# Fitting a helical minibinder to a Pedobacter receiver domain

An exposed hydrophobic surface bordered by polar and charged side chains poses a double problem: a binder has to cover the nonpolar atoms without stranding polar groups away from water. Here that surface belonged to a response regulator receiver domain-containing protein from Pedobacter, and its partner was an 84-residue minibinder. Every structure and binding outcome below was computed, not measured.

Target sequence: MELKKILVIDTEIHMLNLLGVILKGRYDLSMQSGPVEAMQWLHKGNMPDIIISEINMPYMSGSELISNLKISGLYRHIPIIVLSGIKDLSTQISAIPFKVDAYFSKPFNPLDLEMAMSNILASHAVN

Starting binder: SKAERIKEMKEDLRKQYIEQGYSKEEMIKSLEQLAEGLMNDPQMQEFLKALLRIAGYKDEKEVEEEASEVVAAVDELIEDLRNN

Modelled complex:
Amino acid sequence: MELKKILVIDTEIHMLNLLGVILKGRYDLSMQSGPVEAMQWLHKGNMPDIIISEINMPYMSGSELISNLKISGLYRHIPIIVLSGIKDLSTQISAIPFKVDAYFSKPFNPLDLEMAMSNILASHAVN
Amino acid sequence: SKAERIKEMKEDLRKQYIEQGYSKEEMIKSLEQLAEGLMNDPQMQEFLKALLRIAGYKDEKEVEEEASEVVAAVDELIEDLRNN
Repeated sequence: MELKKILVIDTEIHMLNLLGVILKGRYDLSMQSGPVEAMQWLHKGNMPDIIISEINMPYMSGSELISNLKISGLYRHIPIIVLSGIKDLSTQISAIPFKVDAYFSKPFNPLDLEMAMSNILASHAVN
Repeated sequence: SKAERIKEMKEDLRKQYIEQGYSKEEMIKSLEQLAEGLMNDPQMQEFLKALLRIAGYKDEKEVEEEASEVVAAVDELIEDLRNN
């Protein structure tokens, strides 16, 4: 079947570009360098199965991006994983008024990320 | 072949940077950070190996061979960008 589509949003993505190249045959990854580019990508009619996002980004914080997605009837059900190097990530996540499905501090273990992605995707595939 | 895999990896990586709006100089800087980490940082080396195992390379020999191809692709892309 078609590969699951993953939207990745981060302004500093050299390690994530490595992830994108290596996992190309396993996921359909789209790397966007910021919230504006991500929203433009969504508005073109792209619908990801998971969004992976940083929250410390210039111009629009990732928490603002997450809030905008969660109030949208089109996007509110898309699972969100946060990947961030921000200090006190658990505190920052608990301040967001919306649920994120998982979060990981940078530097992160890619096996933990993949397991979270796999679990999310499996829960949607039970039917 | 090995050479074909390296070429494909280079092109995939270049496409990702272009889609992200990186200038040539920004691409080089990012790739140099990646190359240094892959050569010198044990955490980055384990990160790469973990990704390769997720991708289906399970034999330690296969993981090591593919890891060397990733490093070669990054180095070759840097050289290509500097020469153009």

Each candidate made two swaps in the parent sequence, meaning the best design up to that point. Swaps were carried forward only when the candidate improved on it.

## Helix 3 and the neighbouring helices

The first candidate, L48F+A50G, changed binder Leu48, which rested on target Leu18, and Ala50, which met target Pro110. With these swaps, the binder was predicted to fall far short of the parent sequence. Phe48 reached target Leu18 and Ile22, but Gly50 only grazed the proline, and binder Leu51 lost target Leu23. Either the ring's bulk or glycine's flexibility could have unsettled helix 3.

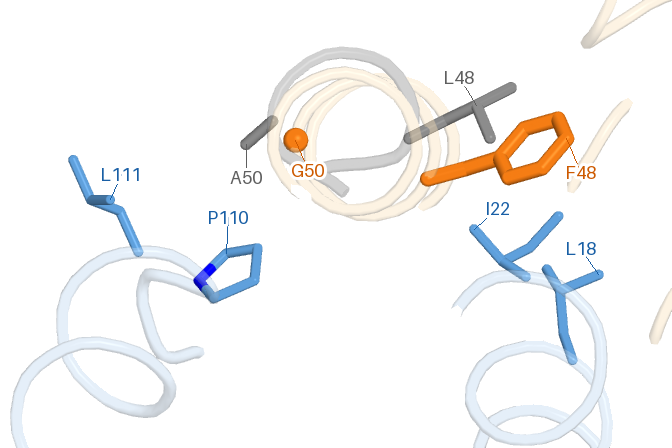
L48F+A50G near target Leu18, Ile22 and Pro110, with old side chains gray, new ones orange and target residues blue. These views use one predicted model apiece and draw its polar contacts as dashes; some don't hold up in repeat predictions, and the text doesn't count them.

In M9T+S30Q, the outgoing Met9 lay on target Val21, while Ser30 brushed target His14. The calculations indicated that the pair was roughly neutral toward complex formation. Gln30 packed against and hydrogen-bonded to that histidine, whereas Thr9 scarcely reached the valine, so gain and loss may have cancelled.

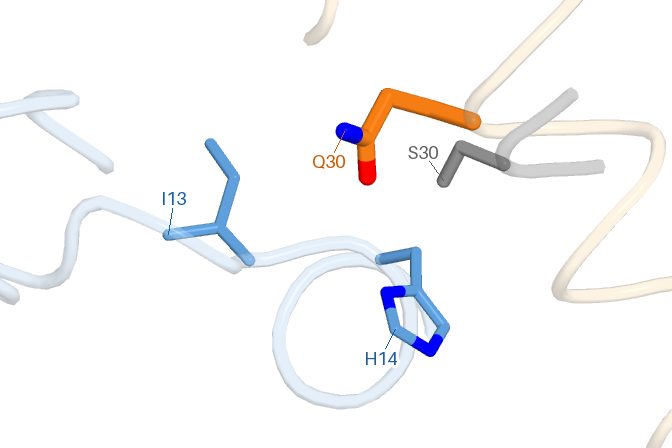
S30Q beside target Ile13 and His14.

L51F+A55N replaced binder Leu51, nestled among target Leu18, Leu19, Ile22, Leu23 and Pro110, and Ala55, which skimmed target Ile22 and Leu23. Following these swaps, the modelled complex showed severely impaired binding. Phe51 gained target Phe108 but gave up Leu18 and Ile22, while Asn55 hydrogen-bonded to the target Ile22 backbone. The flat ring may have fitted this hollow poorly.

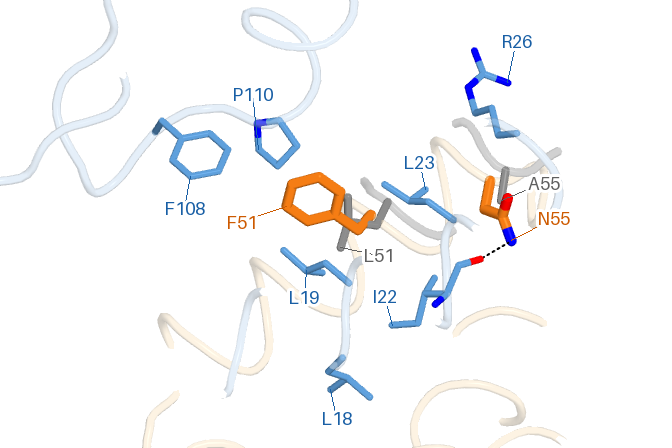
L51F+A55N among target Leu19, Ile22, Leu23 and Phe108.

Y17Q+L34M altered binder Tyr17, lying against target Asn17, and Leu34, loosely touching target His14 and Leu18. This mutant was expected to bind far less avidly than the parent sequence. It could not be placed reliably on the target, leaving no contacts to interpret.

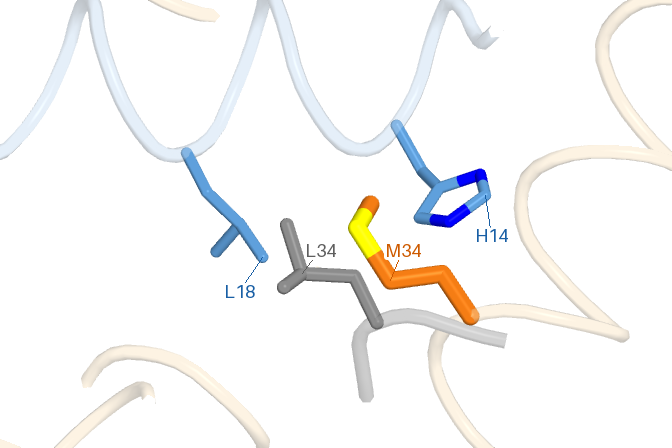
L34M near target His14 and Leu18.

## The end of helix 1 and the proline patch

Q20H+A50N changed binder Gln20, which touched target Ile13 and Met31 and hydrogen-bonded to target Asn17, along with Ala50 on target Pro110. With both in place, the binder outperformed the parent sequence in the prediction, and it became the new parent. His20 hydrogen-bonded to the target Asp10 backbone and met target Thr11, Ile13 and Ser33. Asn50 spanned target Pro110 and Leu111, and binder Tyr17 gained a hydrogen bond to target Asn17. Wider coverage probably helped, though neither swap was tested alone.

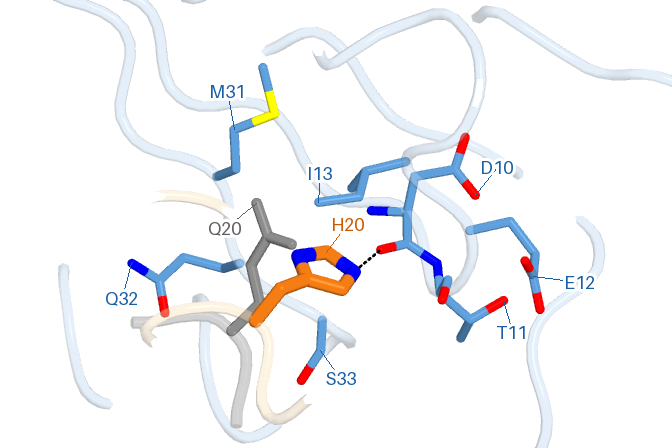
Q20H near target Asp10, Thr11, Ile13 and Ser33.

F47L+L48S replaced binder Phe47, which covered target Met15, Leu18, Phe108 and Pro110, and Leu48, now only brushing target Ile22. By calculation, the swaps neither favored nor disfavored the complex appreciably. Leu47 kept all of the ring's partners except the methionine, and Ser48 made only glancing contact. Neither large side chain seemed essential, although new contacts elsewhere may have compensated.

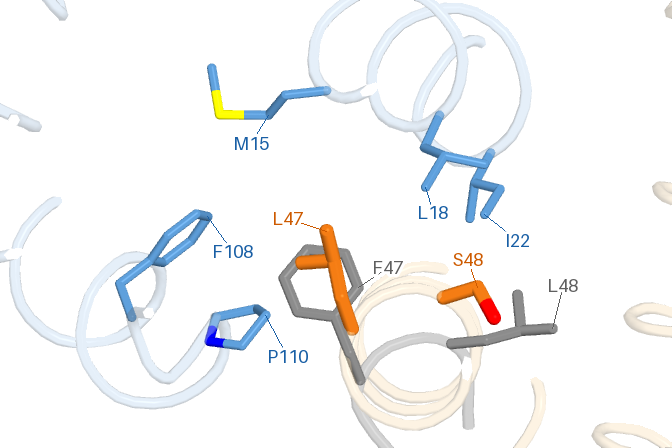
F47L+L48S facing target Leu18, Ile22, Phe108 and Pro110.

M9Q+I54M changed binder Met9, on target Val21, and Ile54, set among target Leu23, Arg26, Pro110, Leu111 and Glu114. After these swaps, predicted binding was greatly weakened, and no dependable arrangement emerged. Flexible methionine may have substituted poorly for compact isoleucine, or glutamine may have been too polar for the valine.

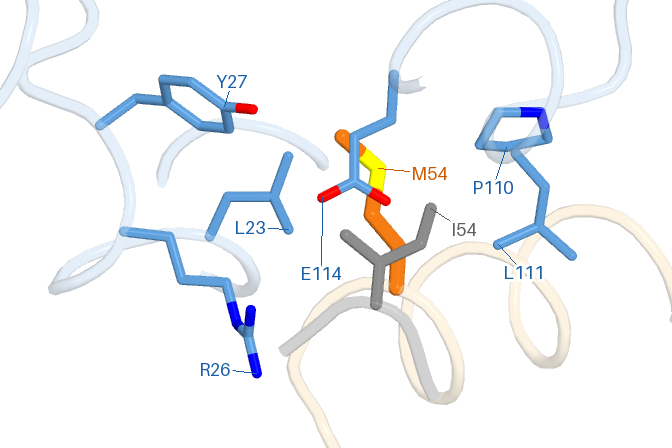
I54M near target Leu23, Arg26, Leu111 and Glu114.

M9I+I54H acted on the same two residues, with the same starting contacts. The mutant was expected to bind less avidly than the parent sequence. His54 hydrogen-bonded to target Arg26 and Glu114 but left Pro110, and Ile9 hardly reached target Val21. The new polar bonds apparently did not repay the lost packing and the hydrogen bonds lost by binder Tyr17 and His20.

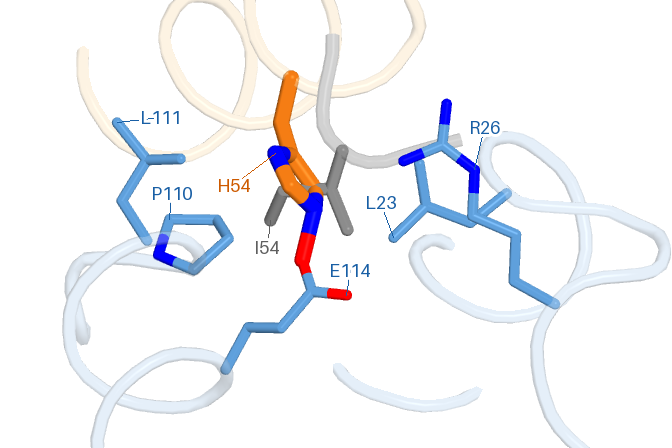
I54H beside target Arg26, Pro110 and Glu114.

## The central hydrophobic surface

Y22W+L51I changed binder Tyr22, a loop residue on target Ile13, and Leu51 in its hollow beside target Leu19. With this pair, the binder was predicted to underperform the parent sequence badly, and its position became uncertain. Isoleucine branches nearer the backbone than leucine, and tryptophan is bulkier than tyrosine, so either could have spoiled the fit.

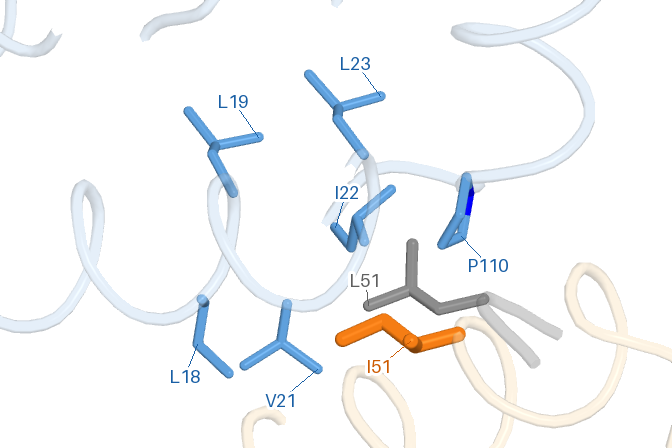
L51I among target Leu18, Leu19, Ile22 and Leu23.

In L34Q+L48Y, the outgoing Leu34 rested on target Leu18, and Leu48 grazed target Ile22. The calculations indicated that these swaps strongly disfavored complex formation. No trustworthy placement resulted, but bringing an amide and a phenol to this greasy surface was plausibly costly.

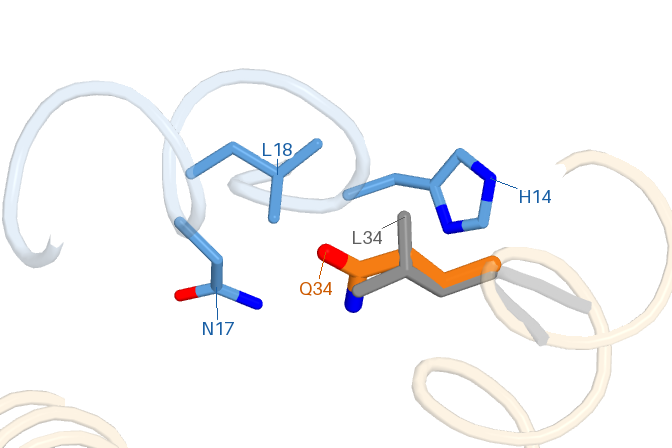
L34Q, overlaid on the parent's pose, near target His14, Asn17 and Leu18.

H20A+L51V shortened binder His20, hydrogen-bonded to the target Asp10 backbone, and Leu51 in the central hollow. Following the swaps, the modelled complex showed essentially unchanged binding. Ala20 touched target Met31, and Val51 kept all of leucine's partners except target Leu18. New contacts from binder Gln33 and Leu34 to target His14 may have offset the losses.

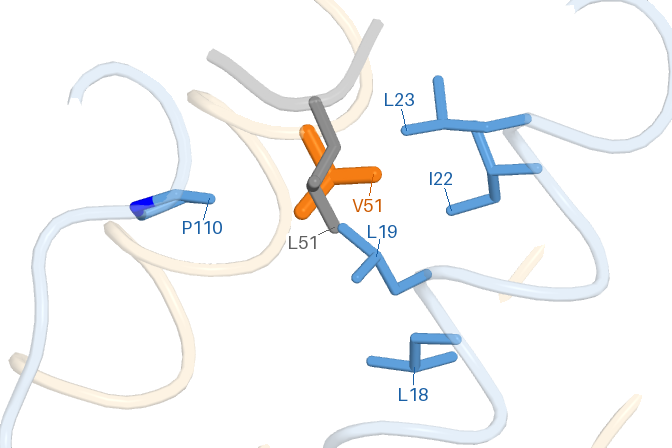
L51V with target Leu18, Leu19, Ile22, Leu23 and Pro110.

Q33Y+L52K replaced binder Gln33, at the fringe of target His14, and Leu52, which covered target Ile22. The mutant was predicted to bind much less avidly, with no well-defined position on the target. A charge beside that isoleucine may have been unfavorable, though the tyrosine could also have contributed.

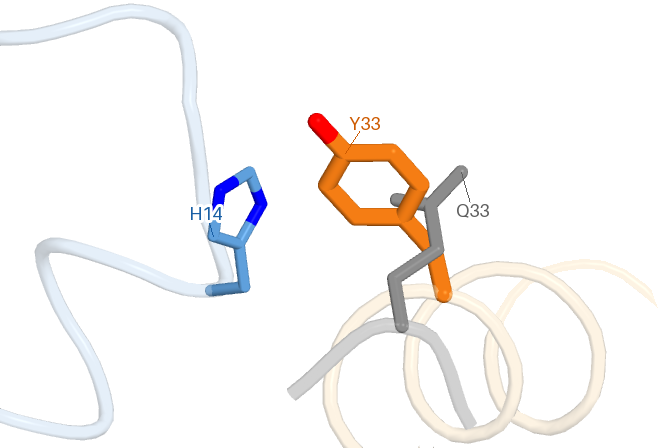
Q33Y next to target His14.

## The face of helix 1 and its partners

Q16I+Y17N changed two binder residues that both hydrogen-bonded to target Asn17; Gln16 also touched target Gly20, and Tyr17 target Ile13. With these in place, the binder was computed to outperform the parent sequence, and both swaps were kept. Ile16 lay across target Leu16, Gly20 and Met31, while binder Asn17 preserved the hydrogen bond to target Asn17 and the contact with target Ile13. The pair probably buried more nonpolar surface while still satisfying the target's amide.

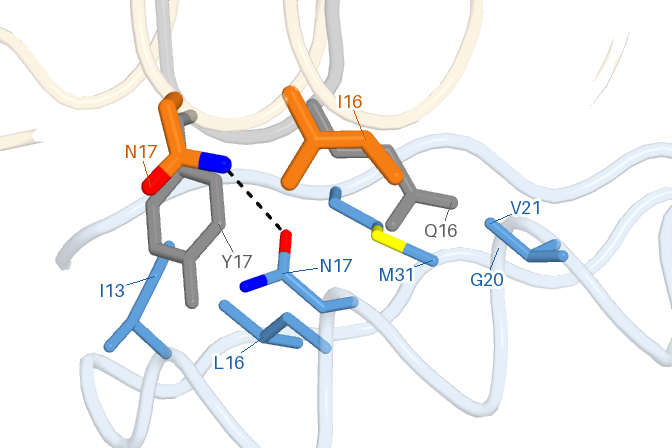
Q16I+Y17N against target Ile13, Leu16, Asn17, Gly20 and Met31.

I16V+L52S trimmed binder Ile16, on target Leu16, Gly20 and Met31, and Leu52, on target Ile22. The calculations marked this as highly unfavorable for complex formation. Val16 traded target Gly20 for target Asn17, Ser52 held no lasting contact, and the binder shifted. Losing nonpolar bulk on two helices may have loosened its seating.

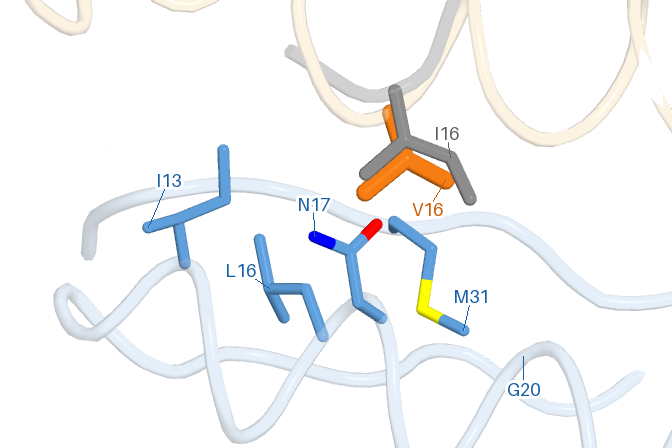
I16V near target Leu16, Asn17, Gly20 and Met31.

R5H+L48Y altered binder Arg5, just within reach of target Val21, and Leu48, now settled on target Ile22. After these swaps, modelled binding was sharply impaired. His5 had no persistent partner, Tyr48 lay on target Leu18 instead, and binder Ile16 and His20 both lost target Leu16. The larger ring may have disturbed packing across the interface.

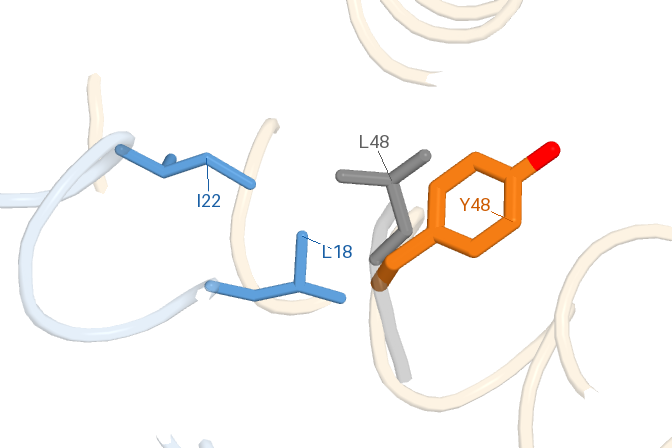
L48Y beside target Leu18 and Ile22.

I16L+S30W replaced binder Ile16, on the patch around target Met31, and Ser30, which skimmed target Ile13 and His14. This mutant was expected to bind far more weakly than the parent sequence, and its placement was unreliable. Glutamine had been accommodated at position 30, but tryptophan may have been too large, or leucine the wrong shape at 16.

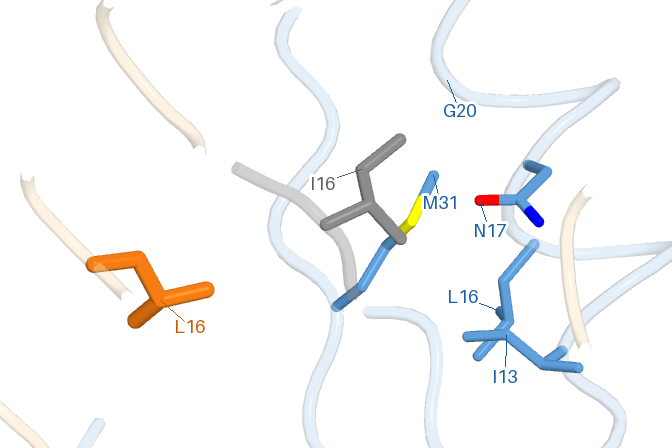
I16L, overlaid on the parent's pose, near target Leu16, Gly20 and Met31.

L13S+L51V changed binder Leu13, on target Asn17 and Val21, and Leu51 in the central hollow. With both present, the binder was predicted to trail the parent sequence by a wide margin, and no convincing complex emerged. Val51 had been tolerated earlier, so suspicion fell on Ser13, although the backgrounds differed.

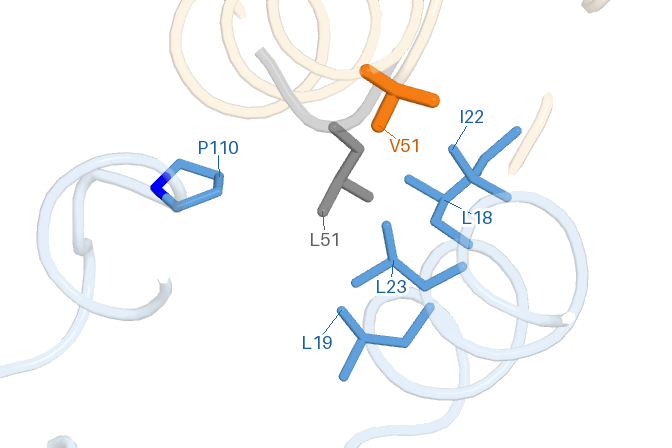
L51V, overlaid on the parent's pose, among target Leu18, Leu19, Ile22 and Leu23.

## The interface as a whole

The best design carried Q16I+Y17N+Q20H+A50N. It was predicted to bind far better than the starting binder, through a confidently modelled interface.

Final binder: SKAERIKEMKEDLRKINIEHGYSKEEMIKSLEQLAEGLMNDPQMQEFLKNLLRIAGYKDEKEVEEEASEVVAAVDELIEDLRNN

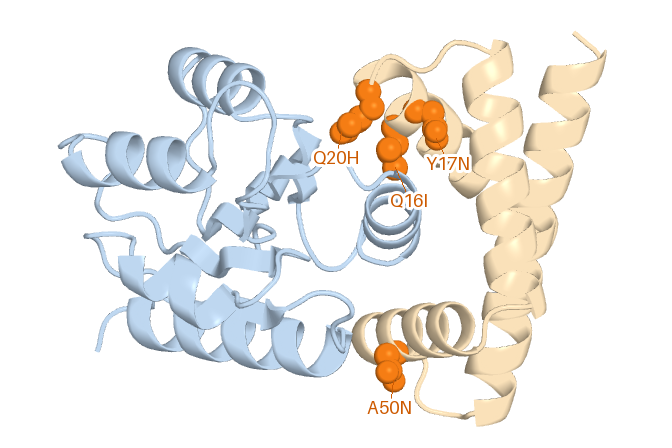
The final complex, with the target pale blue, the binder pale orange and side chains that differ from the start as orange spheres.

On binder helix 3, the predictions favored an aliphatic core: Leu51 in the hollow beside target Leu19, Leu48 and Leu52 on target Ile22, and Ile54 reaching target Leu23 and Pro110. Position 47 accepted phenylalanine or leucine, and Asn50 suited the edge. On helix 1, they favored nonpolar Met9, Leu13 and Ile16, a hydrogen-bonding side chain at 17 facing target Asn17, and His20, though alanine was tolerated there. Binder Glu8 and Asp12 formed salt bridges with target Lys24 but were never varied.

The predictions disfavored candidates with aromatic rings at binder positions 48 or 51, polar replacements for leucines 13, 34 or 52, or methionine or histidine at 54. Because the swaps came in pairs, each of these assignments remained an inference. Overall, the models favored well-fitted nonpolar coverage, and extra hydrogen bonds did not reliably make up for disturbing it.